# Nanobody mutations against an Actinomycetes AraC-type DNA-binding protein

Target sequence: MISGTYQMRGEISSRLLSALPPVLVLAGDAWSSPLPALLSDEIVRDEPGQEVVLDRLLDLLLIAVLRTWFARPEAAAPGWYAAQADPVVGPALRLLHDDPAHPWTVADPAARTGVSRAALGRRFTDLVGEPPMAYLTGWRLSLAADLLREPDATVASVARKVGYGSPFALSAAFKRVRGVSPQQHRERAAAAC

Starting nanobody: QVQLVESGGGLVQAGGSLRLSCTASGRTFSIDAMAWFRQAPGKEREFLATVRWEYGSTYYMDSVKGRFTISRDKGKNTVYLQMDSLKPEDTAVYYCTARLILFFPGLYWGQGTQVTVSS

Folding the sequences together gives this model.
Amino acid sequence: MISGTYQMRGEISSRLLSALPPVLVLAGDAWSSPLPALLSDEIVRDEPGQEVVLDRLLDLLLIAVLRTWFARPEAAAPGWYAAQADPVVGPALRLLHDDPAHPWTVADPAARTGVSRAALGRRFTDLVGEPPMAYLTGWRLSLAADLLREPDATVASVARKVGYGSPFALSAAFKRVRGVSPQQHRERAAAAC
Amino acid sequence: QVQLVESGGGLVQAGGSLRLSCTASGRTFSIDAMAWFRQAPGKEREFLATVRWEYGSTYYMDSVKGRFTISRDKGKNTVYLQMDSLKPEDTAVYYCTARLILFFPGLYWGQGTQVTVSS
């Protein structure tokens, strides 16, 4: 029997984990990774560096399990498939995710995808479930929550990194959306260790 | 793999109130946000409001802000739309949607529920 434990702290990784059942089971025919055999072999070697090798193999095993779980055929849906293929919304999401600090307006992604601002707004909302600028706000604040966990982070440095014009603007938006101040969030995150 | 079932639609007089519900079943643990849309006869589908699932933060279109309230109950996998001060122009089919973390972008859609506001 092989078991491992993982310590997870980021909000983005917490969002991923909240998508999992408390226990998941992968049937043998859904599982094709060589990692369990590699773990079994390494456990019995008892050589210098064994702990480091086991830790890396456990990290890879977690990734393989998540990939297998989320690649199951029942995960596909018409709306999900259509949105991945959408030539307007896909690029727009990548732009927003890749540079959240950029002072986006709807015009920039619209220009890059060759559609009007109204058409981008409508298509984005139909596939994402909220307008582009509202989505961006939520994304910036999720990213800010993760950045605030770092020991050297300040509200000012995080505001700059996620695209808020001042520490005050970030603090106000963060408190409005998440119910606590950035400082309170950092204190709670540190205490949960 | 997520199924959405709306309820609570019907006929109501102008100035009245109605509460829509939408219950998610299936792979609900990956829901990131749920939203309400509507489509009036002969018009384009219109986004109304969204609630983000983990923390419950909301966003409303100006057309319904102050009259409609979106909320969720994570324990019941249910999103609600409380509609107050209803007007005849609110007559539409109302759709519930769900956004999933891992299959983003894209929405799962309910079948819709009719709301009719008479004068």

All structures here are computational predictions, and each outcome is calculated from the modelled interface rather than measured.

## Aspartate in place of Leu102

Leu102, in the nanobody's CDR3, touches target Leu16 and Phe70. Aspartate here is predicted to be roughly neutral, and the starting design remains the parent. The pose shifts, bringing Asp102 against target Trp80 and binder Pro105 against target Tyr135, which may offset the lost hydrophobic contacts.

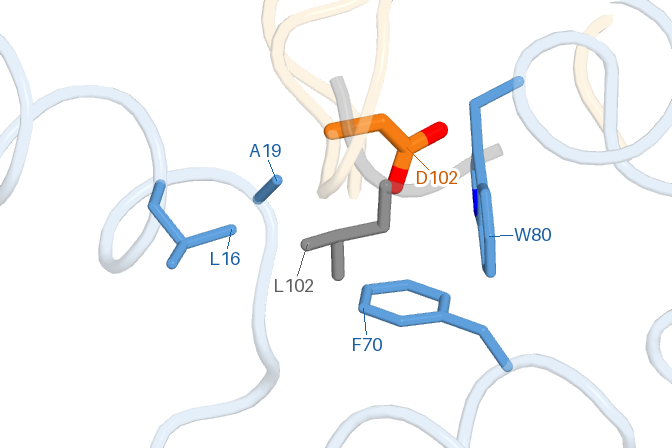
Aspartate (orange) in place of Leu102 (gray), with target Leu16, Ala19, Phe70 and Trp80 (blue). In every panel, a dashed line is a polar contact in that particular model; the text counts only contacts that most of the models share.

## Glutamine in place of Asp32, valines in place of Phe103 and Tyr108

Asp32 in CDR1 forms a salt bridge with target Arg15, while Phe103 and Tyr108 in CDR3 touch target Trp80 and Ala77, respectively. The modelled interaction gets much weaker. None of the replacements holds a steady contact, so lost charge pairing and lost aromatic surface could both contribute.

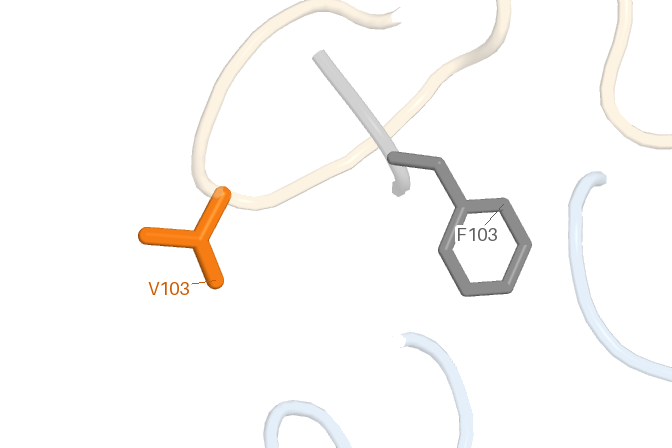
Valine in place of Phe103, with the parent overlaid on the new pose.

## Arginine in place of Pro105

In the parent's CDR3, Pro105 rests against target Leu93. The mutation is predicted to impair binding. Arg105 meets target Trp80 instead, and the loop may miss proline's compact shape and backbone restraint.

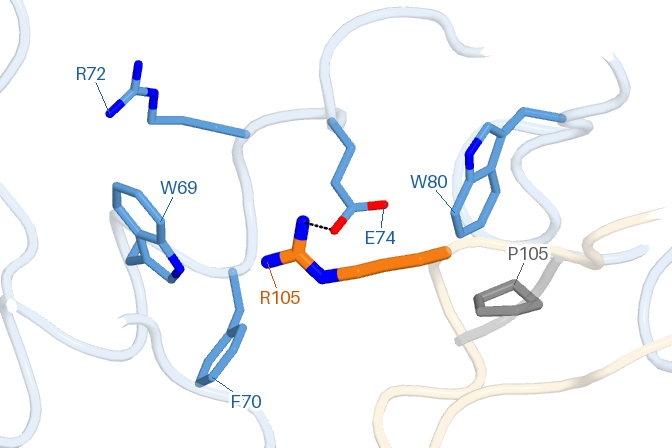
Arginine in place of Pro105 near target Phe70, Glu74 and Trp80, with the parent overlaid on the new pose.

## Arginine in place of Ser57

Ser57 in CDR2 lies against target Val177. This variant is predicted to be deleterious. Arginine keeps that contact and adds target Thr137, but binder Arg52 loses its hydrogen bond to the target's Ala134 backbone, and binder Leu102 leaves target Leu16. The longer side chain may unsettle the surrounding fit.

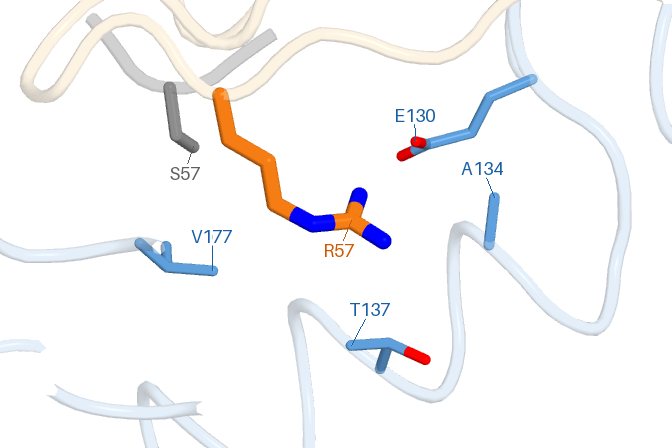
Arginine in place of Ser57, with target Ala134, Thr137 and Val177.

## Serine in place of Leu107

Leu107 in CDR3 covers the target from Asp126 to Gly129, where a helix ends. Serine is predicted to diminish binding sharply. No reliable pose emerges, suggesting that a small polar group cannot replace leucine's hydrophobic packing.

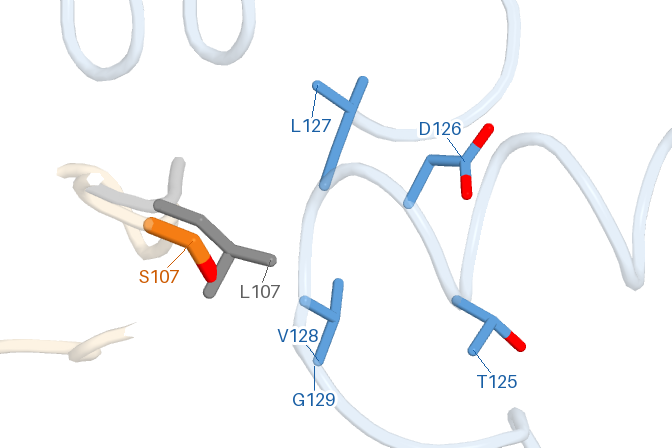
Serine in place of Leu107, overlaid on the parent's pose beside target Thr125 to Gly129.

## Phenylalanine in place of Arg52

From CDR2, Arg52 makes a salt bridge to target Glu130 and a hydrogen bond to the target's Ala134 backbone. The mutation is predicted to be strongly deleterious. The nanobody cannot be placed with confidence, plausibly because phenylalanine can supply neither polar interaction.

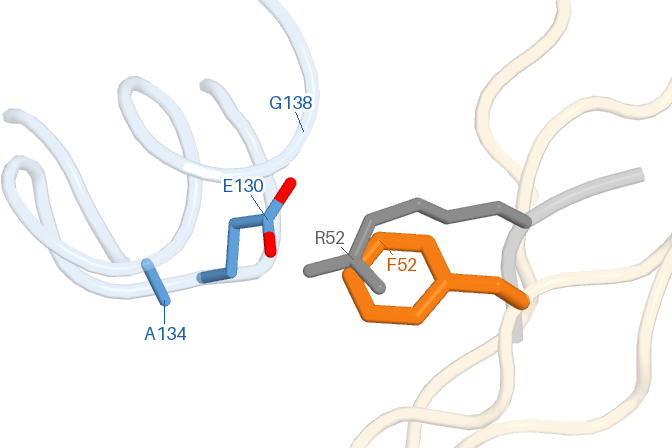
Phenylalanine in place of Arg52, with target Glu130, Ala134 and Gly138.

## Tryptophan in place of Asp32, phenylalanine in place of Leu102, arginine in place of Pro105

The parent's Asp32 pairs with target Arg15, Leu102 touches target Leu16 and Phe70, and Pro105 meets target Leu93. Together the mutations make the modelled interaction far weaker, leaving no dependable pose. Arg105 is unfavorable alone, and the bulky aromatics may compound its cost.

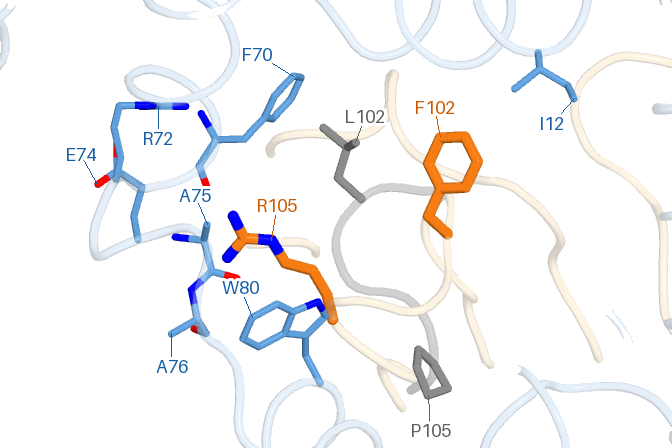
Phenylalanine in place of Leu102 and arginine in place of Pro105, overlaid on the parent's pose near target Phe70 and Trp80.

## Glutamine in place of Tyr59

Tyr59 in CDR2 sits against target Pro131 and Ala134. Glutamine is predicted to diminish binding. It retains only Ala134, and binder Phe47 loses target Gly129, although binder Pro105 gains target Val128 and Tyr135. An aromatic face probably suits the target's proline ring better than a flexible amide does.

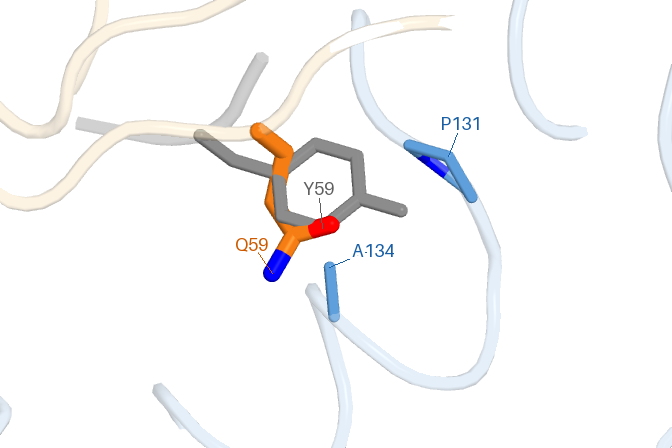
Glutamine in place of Tyr59, with target Pro131 and Ala134.

## Serine in place of Phe104, phenylalanine in place of Leu107, tryptophan in place of Tyr108

Within CDR3, Phe104 contacts target Leu93, Val128 and Tyr135, Leu107 covers target Asp126 to Gly129, and Tyr108 touches target Ala77. The combination is predicted to impair binding severely. With no trustworthy pose, lost packing at 104 and crowding at 107 or 108 are only possible explanations.

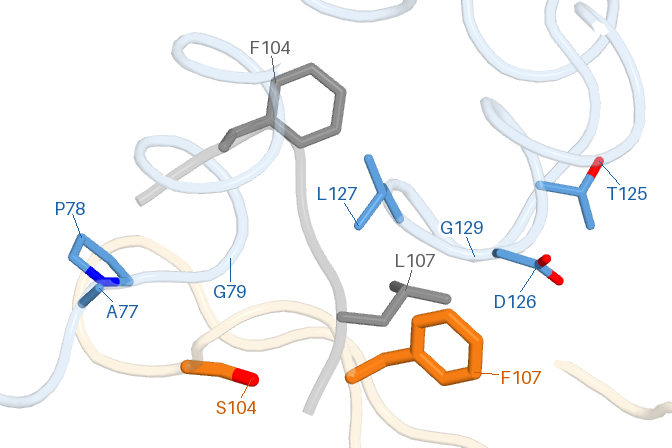
Phenylalanine in place of Leu107 and serine in place of Phe104, with target Ala77, Asp126, Leu127 and Gly129.

## Glutamine in place of Tyr55, aspartate in place of Ile101, phenylalanine in place of Pro105

Tyr55 in CDR2 hydrogen-bonds to target Glu11 and Arg178, while Ile101 and Pro105 in CDR3 touch target Arg15 and Leu93, respectively. The modelled interaction gets weaker.

In a shifted pose, Gln55 bonds to target Ser142 and still touches Arg178, while Asp101 has no steady partner. Phe105 spreads across target Gln84, Leu93, His97 and Tyr135, but this broader contact apparently cannot repay the losses.

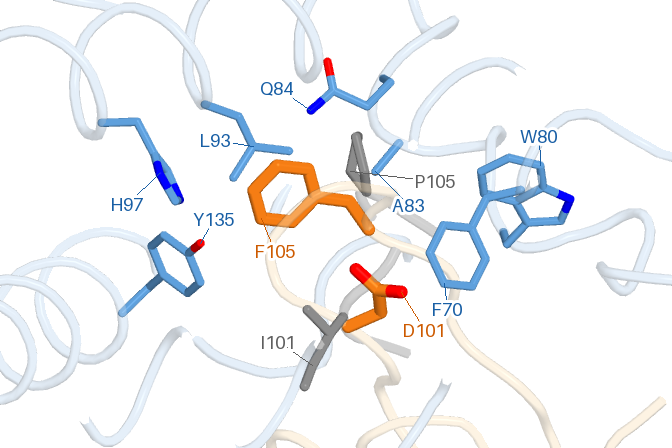
Phenylalanine in place of Pro105 and aspartate in place of Ile101, with target Gln84, Leu93, His97 and Tyr135.

## Leucine in place of Phe29

Phe29 in CDR1 leans on target Ala19 and Leu20. Leucine is predicted to improve binding, and this variant becomes the parent. Leu29 keeps only Ala19, and binder Arg99 loses its packing against target Val128, so the contacts do not explain the gain.

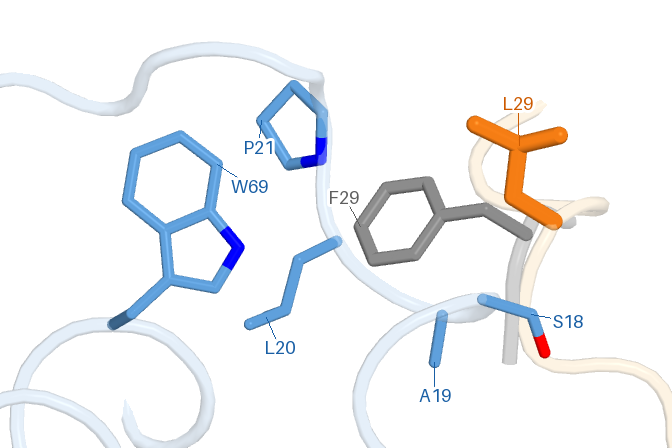
Leucine in place of Phe29, with target Ala19, Leu20 and Trp69.

## Glutamine in place of Thr50

Thr50 in CDR2 touches target Glu130. Relative to the Leu29 parent, the mutation is predicted to be deleterious. Gln50 adds a hydrogen bond to Glu130, but among other rearrangements binder Phe37, Leu102 and Phe104 lose target Asp126, Leu16 and Val128, respectively. Fitting a longer side chain here may cost packing elsewhere.

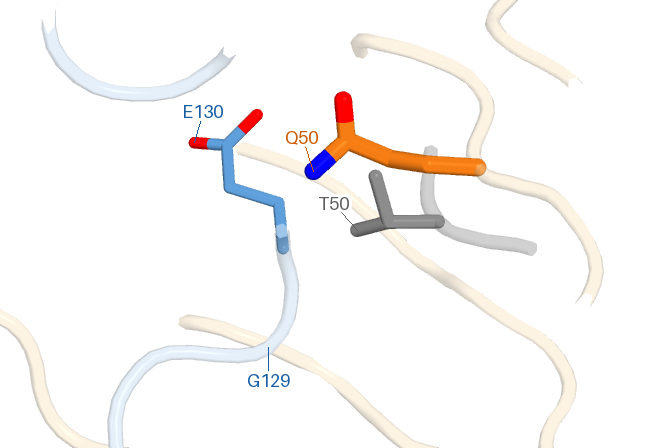
Glutamine in place of Thr50, with target Gly129 and Glu130.

## Aspartate in place of Ile101, isoleucine in place of Phe103, lysine in place of Tyr108

In this parent, Ile101 touches target Arg15, Phe103 contacts target Phe70, Ala75 and Trp80, and Tyr108 hydrogen-bonds to the target backbone at Ala75 and Ala77. The variant is predicted to boost binding, and all three mutations join Leu29 in the new parent.

The pose shifts, with Ile103 meeting target Leu16 and Trp139, Lys108 lying against target Trp80, and Asp101 only grazing the surface. Binder Leu102 now contacts target Tyr135 and Trp139, and its backbone bonds to Tyr135. This reseating of CDR3 may explain the gain, though no single mutation can be credited.

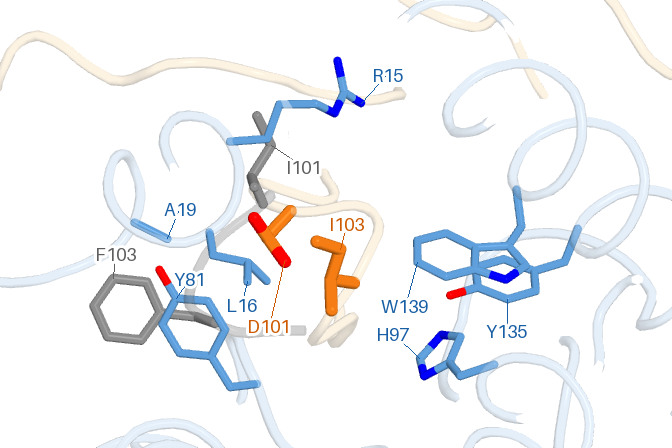
Isoleucine in place of Phe103 and aspartate in place of Ile101 near target Arg15, Leu16 and Trp139, with the preceding parent overlaid on the new pose.

## Lysine in place of Arg52, serine in place of Tyr55, tyrosine in place of Lys108

Binder Arg52 pairs with target Glu130, Tyr55 bonds to target Arg178, and Lys108 touches target Trp80. Here the modelled interaction weakens greatly. Lys52 preserves the salt bridge and Ser55 bonds to the target's Val177 backbone, but Tyr108 finds no lasting contact. Binder Ile103 and Phe104 lose target Leu16 and Phe70, respectively, which may outweigh a new salt bridge between binder Asp101 and target Arg15.

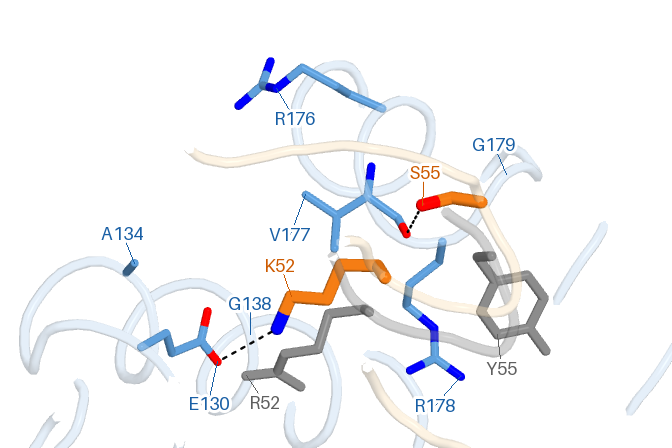
Serine in place of Tyr55 and lysine in place of Arg52, with target Glu130, Val177 and Arg178.

## Arginine in place of Tyr55

The parent's Tyr55 lies along target Arg178 and hydrogen-bonds to it. Arginine is predicted to impair binding. Arg55 still touches that residue and bonds to its backbone, but tyrosine's neutral ring is probably a better neighbor for a positive side chain.

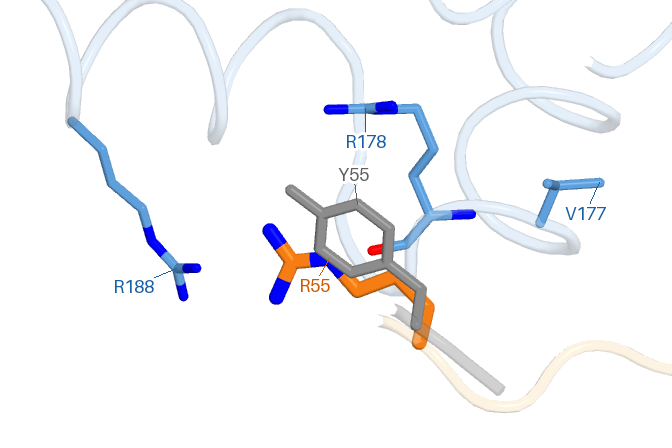
Arginine in place of Tyr55, with target Val177, Arg178 and Arg188.

## Lysine in place of Thr50, histidine in place of Leu102, glutamine in place of Phe104

Binder Thr50 touches target Glu130, Leu102 engages target Tyr135 and Trp139, and Phe104 contacts target Leu16, Phe70 and Gln84. These mutations are predicted to be highly deleterious. No convincing pose results, perhaps because CDR3 loses hydrophobic surface while position 50 grows longer.

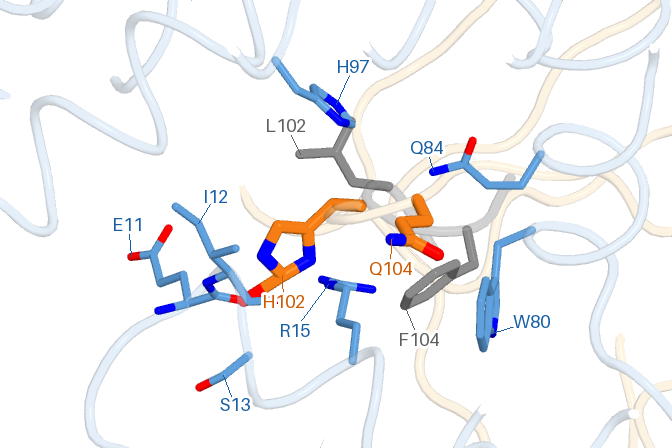
Histidine in place of Leu102 and glutamine in place of Phe104, with target Arg15, Trp80 and Gln84.

## Proline in place of Asp101, glycine in place of Phe104, tyrosine in place of Pro105

Binder Asp101 skims target Arg15, Ala19 and Tyr81, and Phe104 meets target Leu16, Phe70 and Gln84. Binder Pro105 touches target Leu93 and Val128 and shares a backbone hydrogen bond with target Ala83. The variant is predicted to diminish binding.

Pro101 settles against target Arg15 and Ala19, and Tyr105 reaches target Phe70 and Trp80, but Gly104 merely brushes target Gln84. Binder Leu102 also loses its bond to target Tyr135. Both the missing phenyl ring and altered loop geometry may contribute.

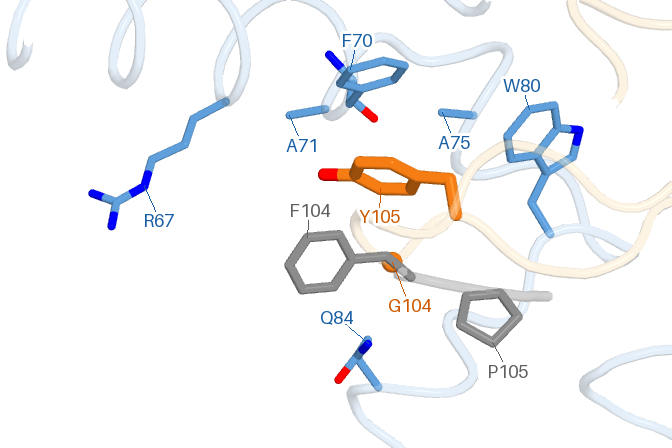
Tyrosine in place of Pro105 and glycine in place of Phe104 near target Phe70, Trp80 and Gln84, with the parent overlaid on the new pose.

## The resulting design and what the predictions favor

The best design carries leucine in place of Phe29, aspartate in place of Ile101, isoleucine in place of Phe103 and lysine in place of Tyr108. It is predicted to bind better than the starting nanobody, with moderate confidence in the modelled interface.

Final sequence: QVQLVESGGGLVQAGGSLRLSCTASGRTLSIDAMAWFRQAPGKEREFLATVRWEYGSTYYMDSVKGRFTISRDKGKNTVYLQMDSLKPEDTAVYYCTARLDLIFPGLKWGQGTQVTVSS

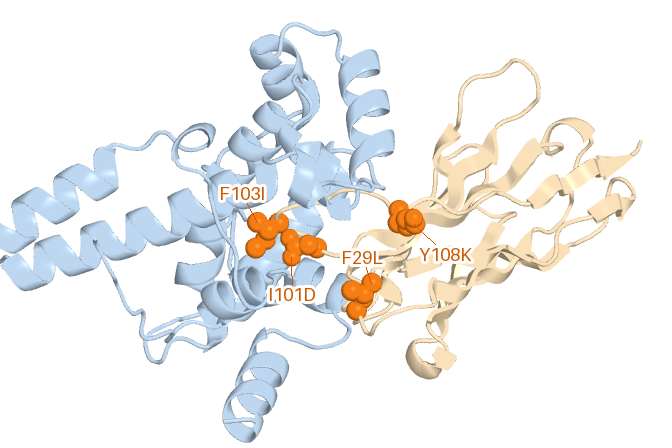
The final complex, with the target pale blue, the binder pale orange and the mutated side chains as orange spheres.

The predictions favor a binder centered on target Thr125 to Pro131. Binder Arg52 and Arg99 pair with target Glu130, while Leu107 and framework Phe37 and Phe47 cover the adjoining surface. The clearest requirements are at binder positions 52 and 107, where phenylalanine and serine, respectively, are each very costly alone. Elsewhere in CDR2, the models prefer small residues at 50 and 57, and tyrosines at 55 and 59 against target Arg178 and Pro131.

In CDR3, they favor hydrophobic residues at 102 to 104 facing target Leu16, Phe70, Tyr135 and Trp139, followed by proline at 105. Evidence for that hydrophobic run comes from combined mutations, and the starting design tolerates aspartate at 102. Binder Leu29 is favored individually, but Asp101, Ile103 and Lys108 only as a set. The predictions argue against replacing binder Pro105, lengthening the side chains at 50 or 57, or giving up hydrophobic packing for an extra hydrogen bond or salt bridge.